Variants of a minibinder against a HigB family toxin

The target is a bacterial HigB family toxin of a type II toxin-antitoxin system.

Target sequence: MHIISKKRLKEFSQQHPKSESNLETWYKIVNKAKWENFVQLRQVFPSADLVGNFTVFNVSGNNYRLIALVDYQYQEVYIRHILTHAEYDKQNWKQDPWYT

Starting binder sequence: ENLREKVERLIREVKSREYREIMRRMLRRGEELFRNAKGASEEKKRKFLESLLQALKDDLELILEEEAKQ

Predicted structure:
Amino acid sequence: MHIISKKRLKEFSQQHPKSESNLETWYKIVNKAKWENFVQLRQVFPSADLVGNFTVFNVSGNNYRLIALVDYQYQEVYIRHILTHAEYDKQNWKQDPWYT
Amino acid sequence: ENLREKVERLIREVKSREYREIMRRMLRRGEELFRNAKGASEEKKRKFLESLLQALKDDLELILEEEAKQ
């Protein structure tokens, strides 16, 4: 699936160097994938969760959350937020205009 | 030049036809997602389009930088 924005991955990895390996693994898996629905995605990422129209991935166990909008029809993944677990729990990301 | 016009100009500058088509599709599809969102405020639609355009601009700049190294 085609991923946007690579810049967000790069910026988060620079601020959180310990996340780099896991984010790179996430990117490689998603970039190569051709999932048709969330059921297929969850077979590869069993801890992924749907919250509204966003898909939430756990990265580095419980340390980070990657929040994306996944468009299965066009095979596109829009990275919306990459957050620490604490930032995710504050739910400020729900103010994202992409969130429904 | 507004942000939308800049994104469209950057797309035209990308040498790869494949990447140009992908970026145009993402722009069109992103706009369709919220053009058809009934009940969303005009402010929310405007912020959505701005965030989409900024995300596309950021990746277009990375692609153009990489093509310049080739």

All structures and effects on binding are computed with a model, not measured.

The first mutant, Lys44Arg in binder helix 3, has about the same predicted affinity as the starting design. Arginine, also long and positive, rests on target Pro97 and hydrogen-bonds to the target's Tyr99 backbone just as lysine does. The starting design remains the running best.

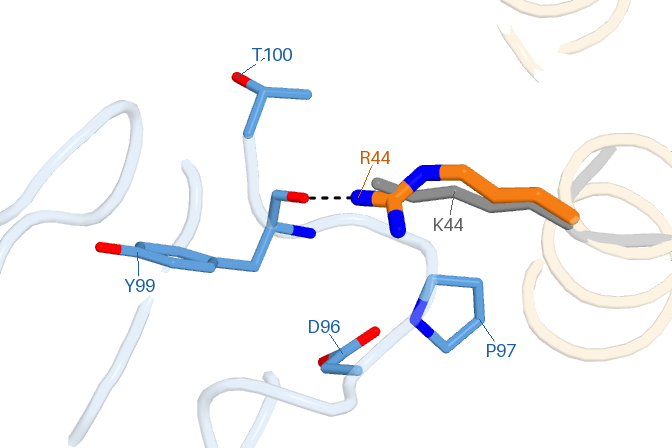
Lys44Arg, with the old side chain in gray, the new one in orange, and target Asp96, Pro97, Tyr99 and Thr100 in blue. Dashes in these pictures mark polar contacts in a single prediction; the text goes by what most predictions agree on, which may be fewer bonds.

Lys44Ile with Ser51Tyr, both in helix 3, is expected to give a weaker binder. The model cannot place this mutant reliably. It may miss the hydrogen bonds from Lys44 to target Tyr99 and from Ser51 to target Trp98.

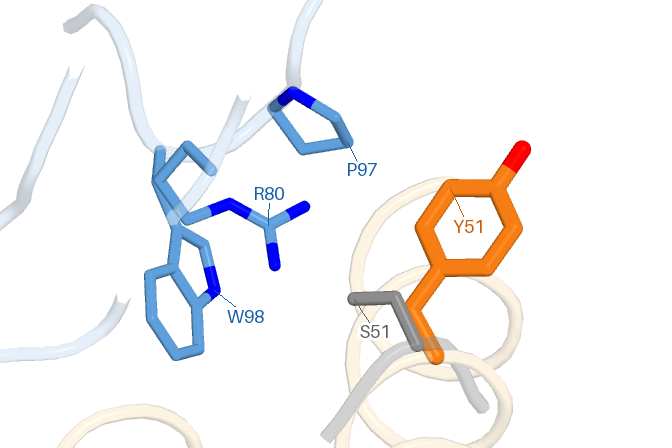
Ser51Tyr beside target Arg80, Pro97 and Trp98.

With Phe48Met in helix 3, predicted affinity is higher. Methionine keeps the packing against target Pro97 and Trp98 and adds a backbone hydrogen bond with Trp98, so a flexible chain may suit this loop better than a ring. Binder Ser51 switches its hydrogen bond from target Trp98 to Arg80, and binder Lys44 loses its bond to target Tyr99. This mutant becomes the running best.

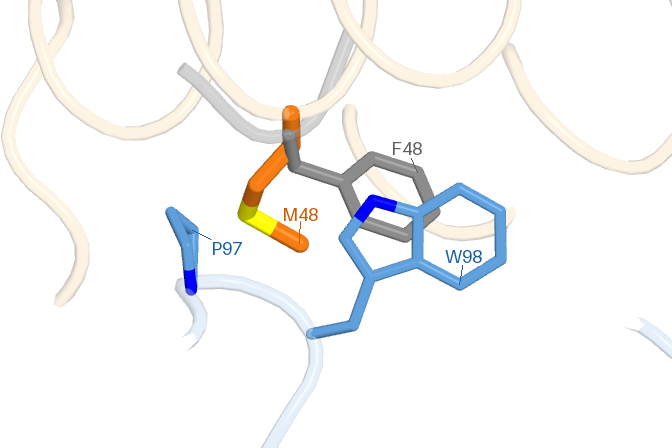
Phe48Met beside target Pro97 and Trp98.

The helix 3 pair Ala55Ser and Asp59Lys makes binding far less likely, by the model, and yields no dependable pose. Ala55 only grazes the target, whereas Asp59 hydrogen-bonds to target Ser5 and the backbone of Lys6 and Lys7. Reversing the charge beside these lysines is the likelier cause, though it is not tested alone.

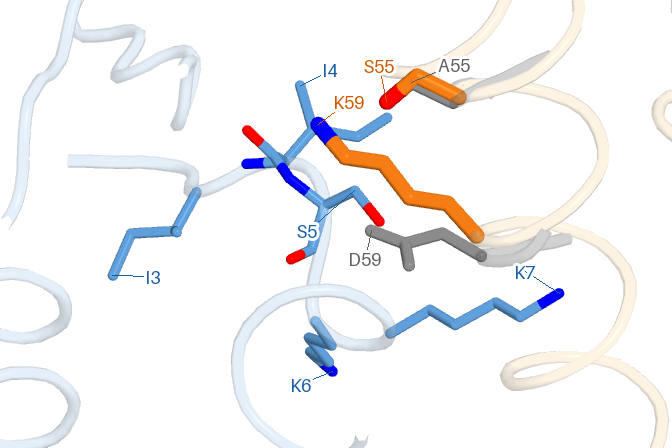
Asp59Lys and Ala55Ser laid onto the earlier pose, with target residues Ile3 to Lys7.

Combining Leu33Phe in helix 2 with Leu62Phe in helix 3 lowers predicted affinity. Phe33 reaches target Thr100, and Phe62 touches target Lys6 as well as Lys7. However, the binder shifts: despite gains elsewhere, its Met26 leaves target His2 and Glu76, and its Lys44 leaves target Pro97. The added bulk may unsettle the fit.

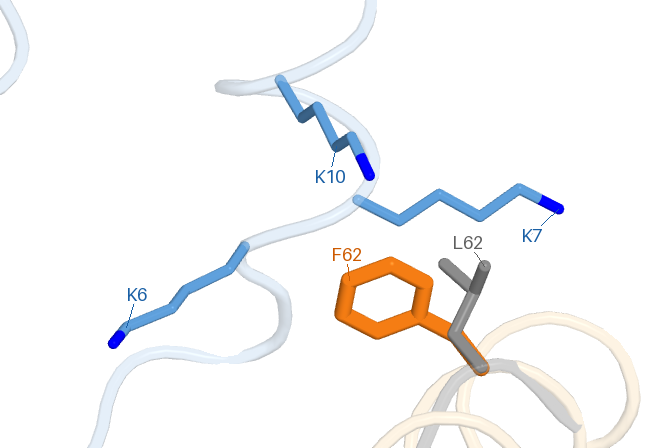
Leu62Phe with target Lys6, Lys7 and Lys10, the old binder laid onto the new pose.

A mutant carrying Met26Ala in helix 2 and Ser51Glu in helix 3 is expected to be a weaker binder. Alanine gives up packing against target His2, Ile4, Glu76 and Tyr78, making just a backbone hydrogen bond with Tyr78. Position 51 trades its hydrogen bond to target Arg80 for a salt bridge with target Arg8, and binder Met48 loses its bond with target Trp98. Either replacement could be responsible.

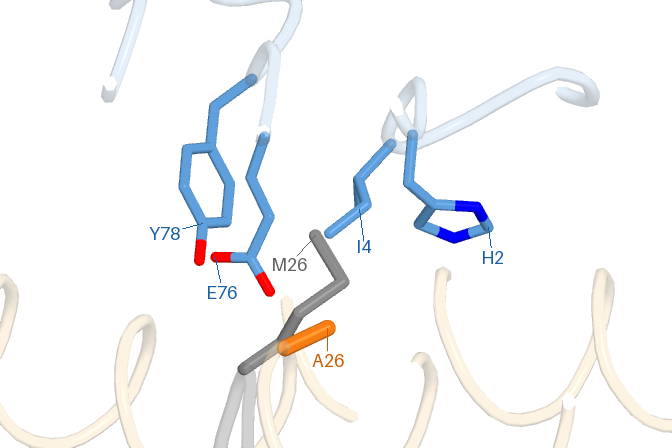
Met26Ala among target His2, Ile4, Glu76 and Tyr78.

For Leu52Arg in helix 3, predicted affinity is lower. Leucine lies against target Tyr78 and Trp98, and a longer, charged side chain may not fit its present surroundings, but there is no reliable pose to confirm this.

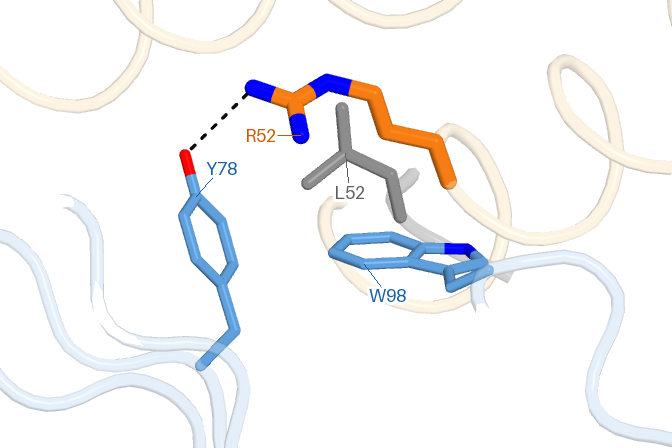
Leu52Arg beside target Tyr78 and Trp98.

The helix 2 mutant Tyr19Trp is less likely to bind, by the model. Tyrosine sits against target His2, where a larger ring may be hard to accommodate, although the mutant's placement is uncertain.

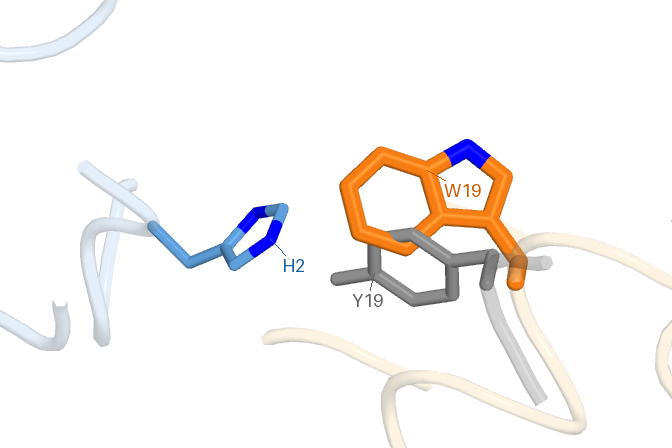
Tyr19Trp beside target His2.

Lys44Tyr in helix 3 is expected to make a much weaker binder. Lysine leans on target Pro97, and with tyrosine the model finds no convincing arrangement. That contact alone does not explain so large a drop.

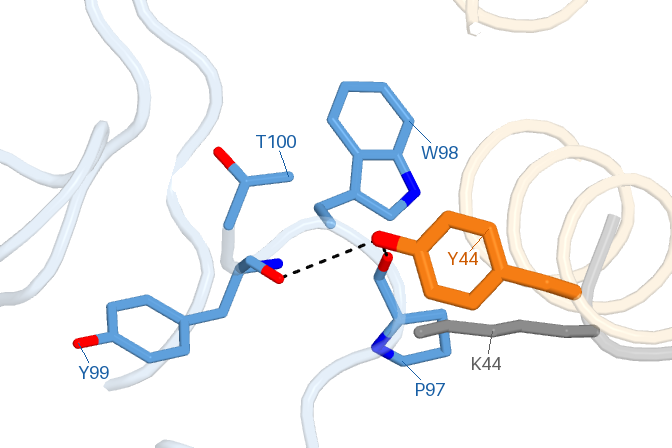
Lys44Tyr near target Pro97, Trp98, Tyr99 and Thr100.

With Met26Ala and Phe34Val, both in helix 2, predicted affinity is much higher. Ala26 only brushes the target strands that methionine covered. Val34 keeps phenylalanine's contact with target Trp98, which binder Leu33 now meets and binder Leu52 leaves. Smaller side chains may let the helix settle better, but the contacts do not clearly explain the gain, and neither replacement is isolated. Both enter the running best.

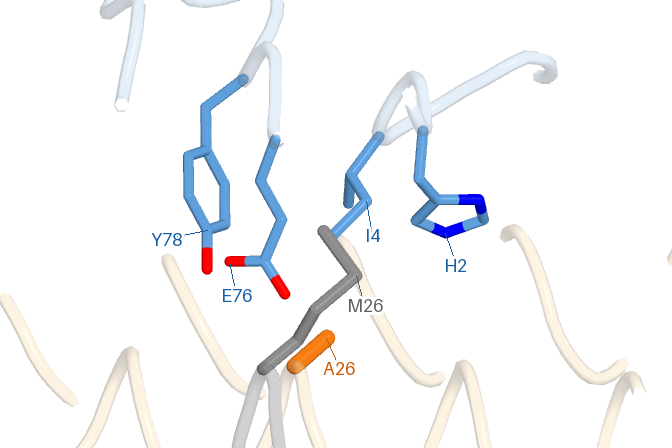
Met26Ala with target His2, Ile4, Glu76 and Tyr78.

On this background, Leu52Arg is expected to give a stronger binder. Where leucine touches only target Tyr78, arginine packs against Tyr78 and Trp98, makes a backbone hydrogen bond with Tyr78 and forms a salt bridge with target Glu76. Binder Ser51 now bonds with target Tyr78 and Trp98 instead of Arg80. The contrast with the earlier Leu52Arg mutant suggests that trimming helix 2 makes room for arginine. The replacement is carried forward.

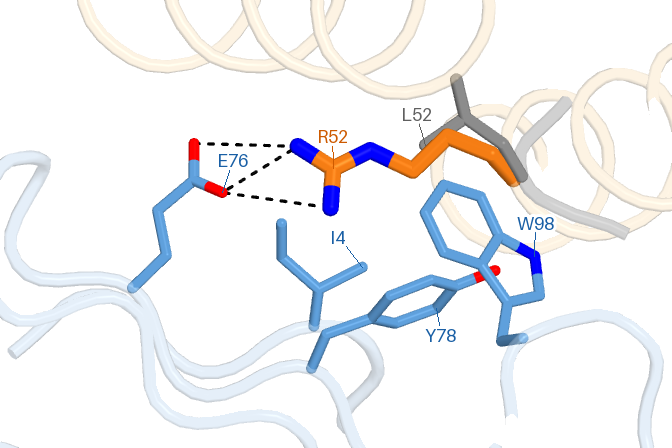
Leu52Arg among target Ile4, Glu76, Tyr78 and Trp98.

Arg29Glu in helix 2 with Met48Tyr in helix 3 leaves the design far less likely to bind, by the model. No trustworthy pose emerges. Glutamate would put a like charge where Arg29 pairs with target Asp71, and tyrosine returns a ring to the site beside target Pro97 and Trp98, so both may contribute.

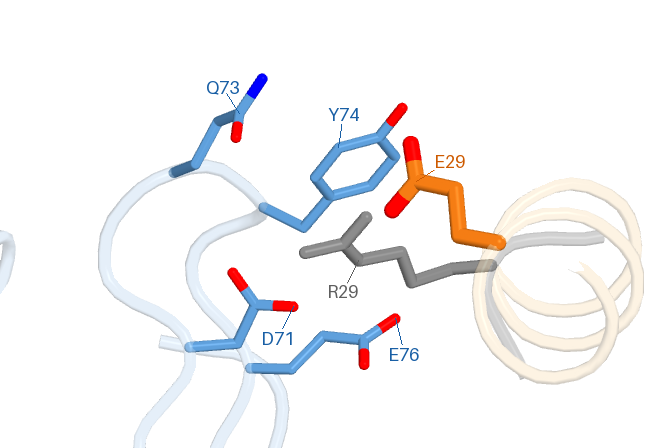
Arg29Glu laid onto the earlier pose, with target Asp71, Gln73, Tyr74 and Glu76.

Arg29Leu alone sharply lowers predicted affinity. Leucine still lies against target Tyr74 but cannot form the salt bridge with target Asp71, which suggests that the charge matters here. Binder Arg25 also loses touch with Tyr74, and binder Ser51 loses its bond with target Tyr78.

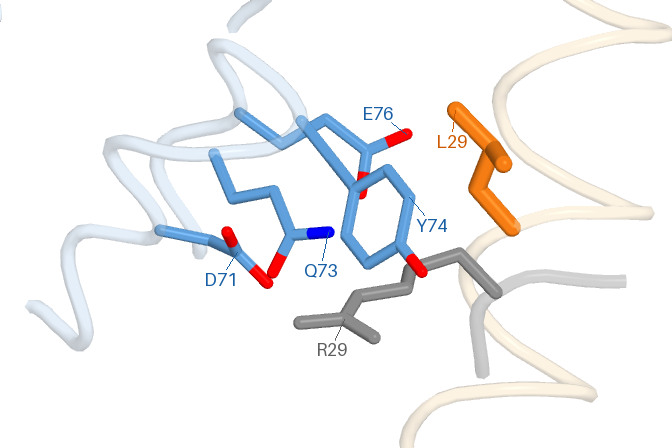
Arg29Leu beside target Asp71, Gln73, Tyr74 and Glu76.

Leu33His in helix 2 plus Met48Trp in helix 3 is expected to produce a far weaker binder. Both original residues contact target Trp98. A more polar histidine or a bulky tryptophan could disrupt that packing, though the modelled complex is too uncertain to tell.

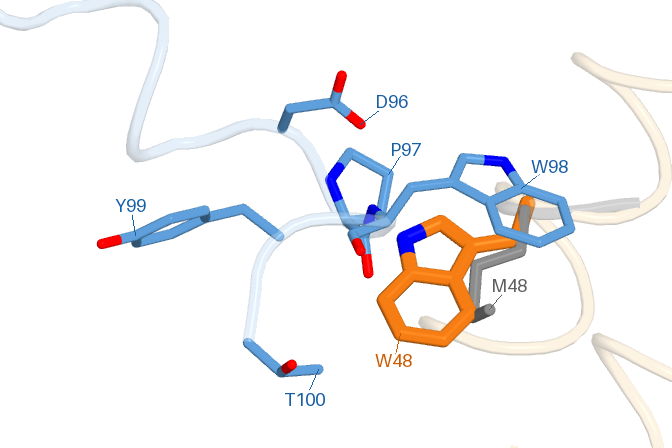
Met48Trp laid onto the earlier pose, with target residues Asp96 to Thr100.

When Met23Tyr in helix 2 accompanies Leu56Trp in helix 3, predicted affinity is much lower. Position 23 stays marginal to the interface, while position 56 exchanges nonpolar packing on target Ile4 for a hydrogen bond to target Tyr78. Binder Arg29 moves from target Asp71 to Glu76, and binder Ile22 leaves target His2, perhaps because the larger rings crowd the interface.

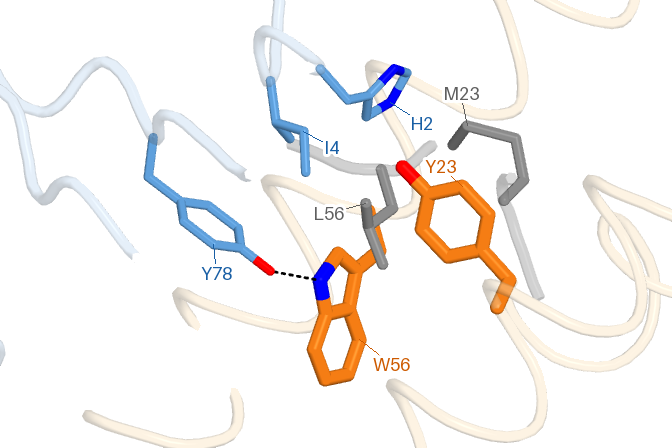
Leu56Trp and Met23Tyr near target His2, Ile4 and Tyr78.

Ser51Asp in helix 3 leaves predicted affinity essentially unchanged and is not kept. Aspartate swaps hydrogen bonds with target Tyr78 and Trp98 for a salt bridge with target Arg80, but sits near the target's negative Asp96. These effects plausibly cancel.

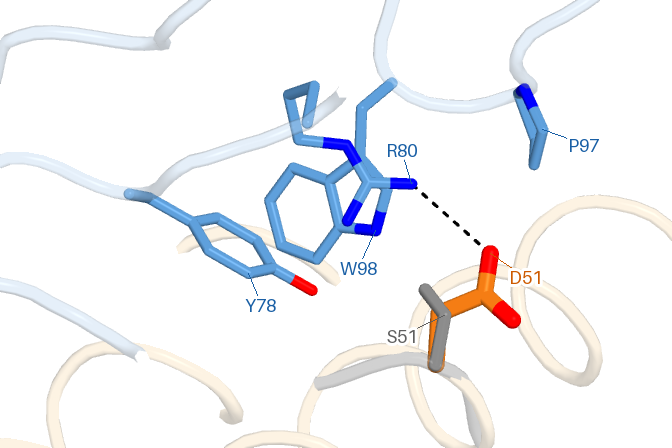
Ser51Asp among target Tyr78, Arg80, Pro97 and Trp98.

The mutant with Ile22Arg in helix 2 and Arg52Phe in helix 3 is about as likely to bind as the running best, by the model, and does not replace it. Position 22 still contacts target His2. Phe52 loses the salt bridge with target Glu76 but retains the contacts with target Tyr78 and Trp98, while binder Asp59 gains contacts with target Lys6 and Lys7, which may compensate.

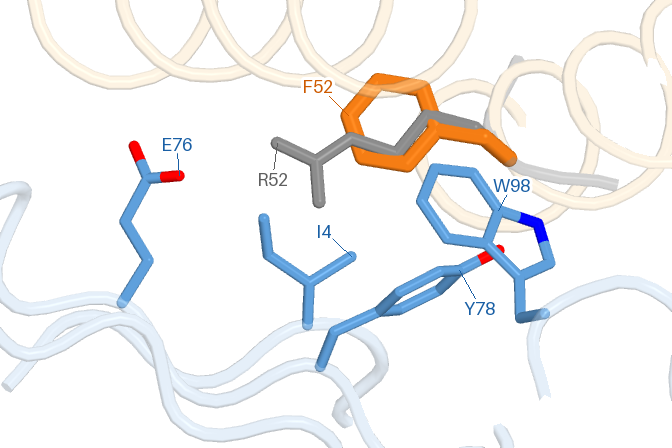
Arg52Phe among target Ile4, Glu76, Tyr78 and Trp98.

The best design overall carries Met26Ala, Phe34Val, Phe48Met and Leu52Arg. Its interface is modelled with confidence, and it is expected to be a much stronger binder than the starting design.

Final sequence: ENLREKVERLIREVKSREYREIMRRALRRGEELVRNAKGASEEKKRKMLESRLQALKDDLELILEEEAKQ

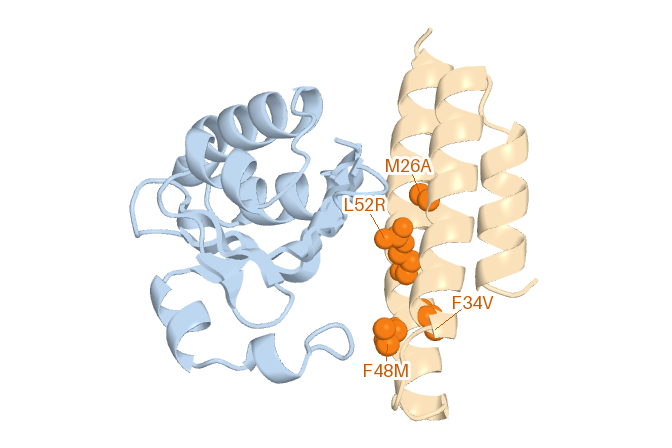
The final complex, with the target in pale blue, the binder in pale orange and the side chains that differ from the start as orange spheres.

Against this target, the predictions favor a positive side chain at binder position 29 to pair with target Asp71, and methionine rather than an aromatic ring at 48, against target Pro97 and Trp98. They favor the smaller Ala26 and Val34 together, and in that setting arginine at 52, spanning target Glu76, Tyr78 and Trp98; phenylalanine there does about as well when accompanied by Arg22. Position 44 accepts lysine or arginine beside target Pro97, and position 51 accepts a small polar serine or aspartate.

The favored design also keeps Leu33 on target Trp98, Leu56 on target Ile4 and Asp59 beside target Ser5 and Lys6, though the evidence for these comes from paired replacements. The predictions argue against removing the charge at 29, reversing it at 59, or placing arginine at 52 while Met26 and Phe34 remain. Mutants that bring larger aromatic side chains to binder positions 19, 23, 33, 44, 48, 51, 56 or 62, alone or with another replacement, all have lower predicted affinity.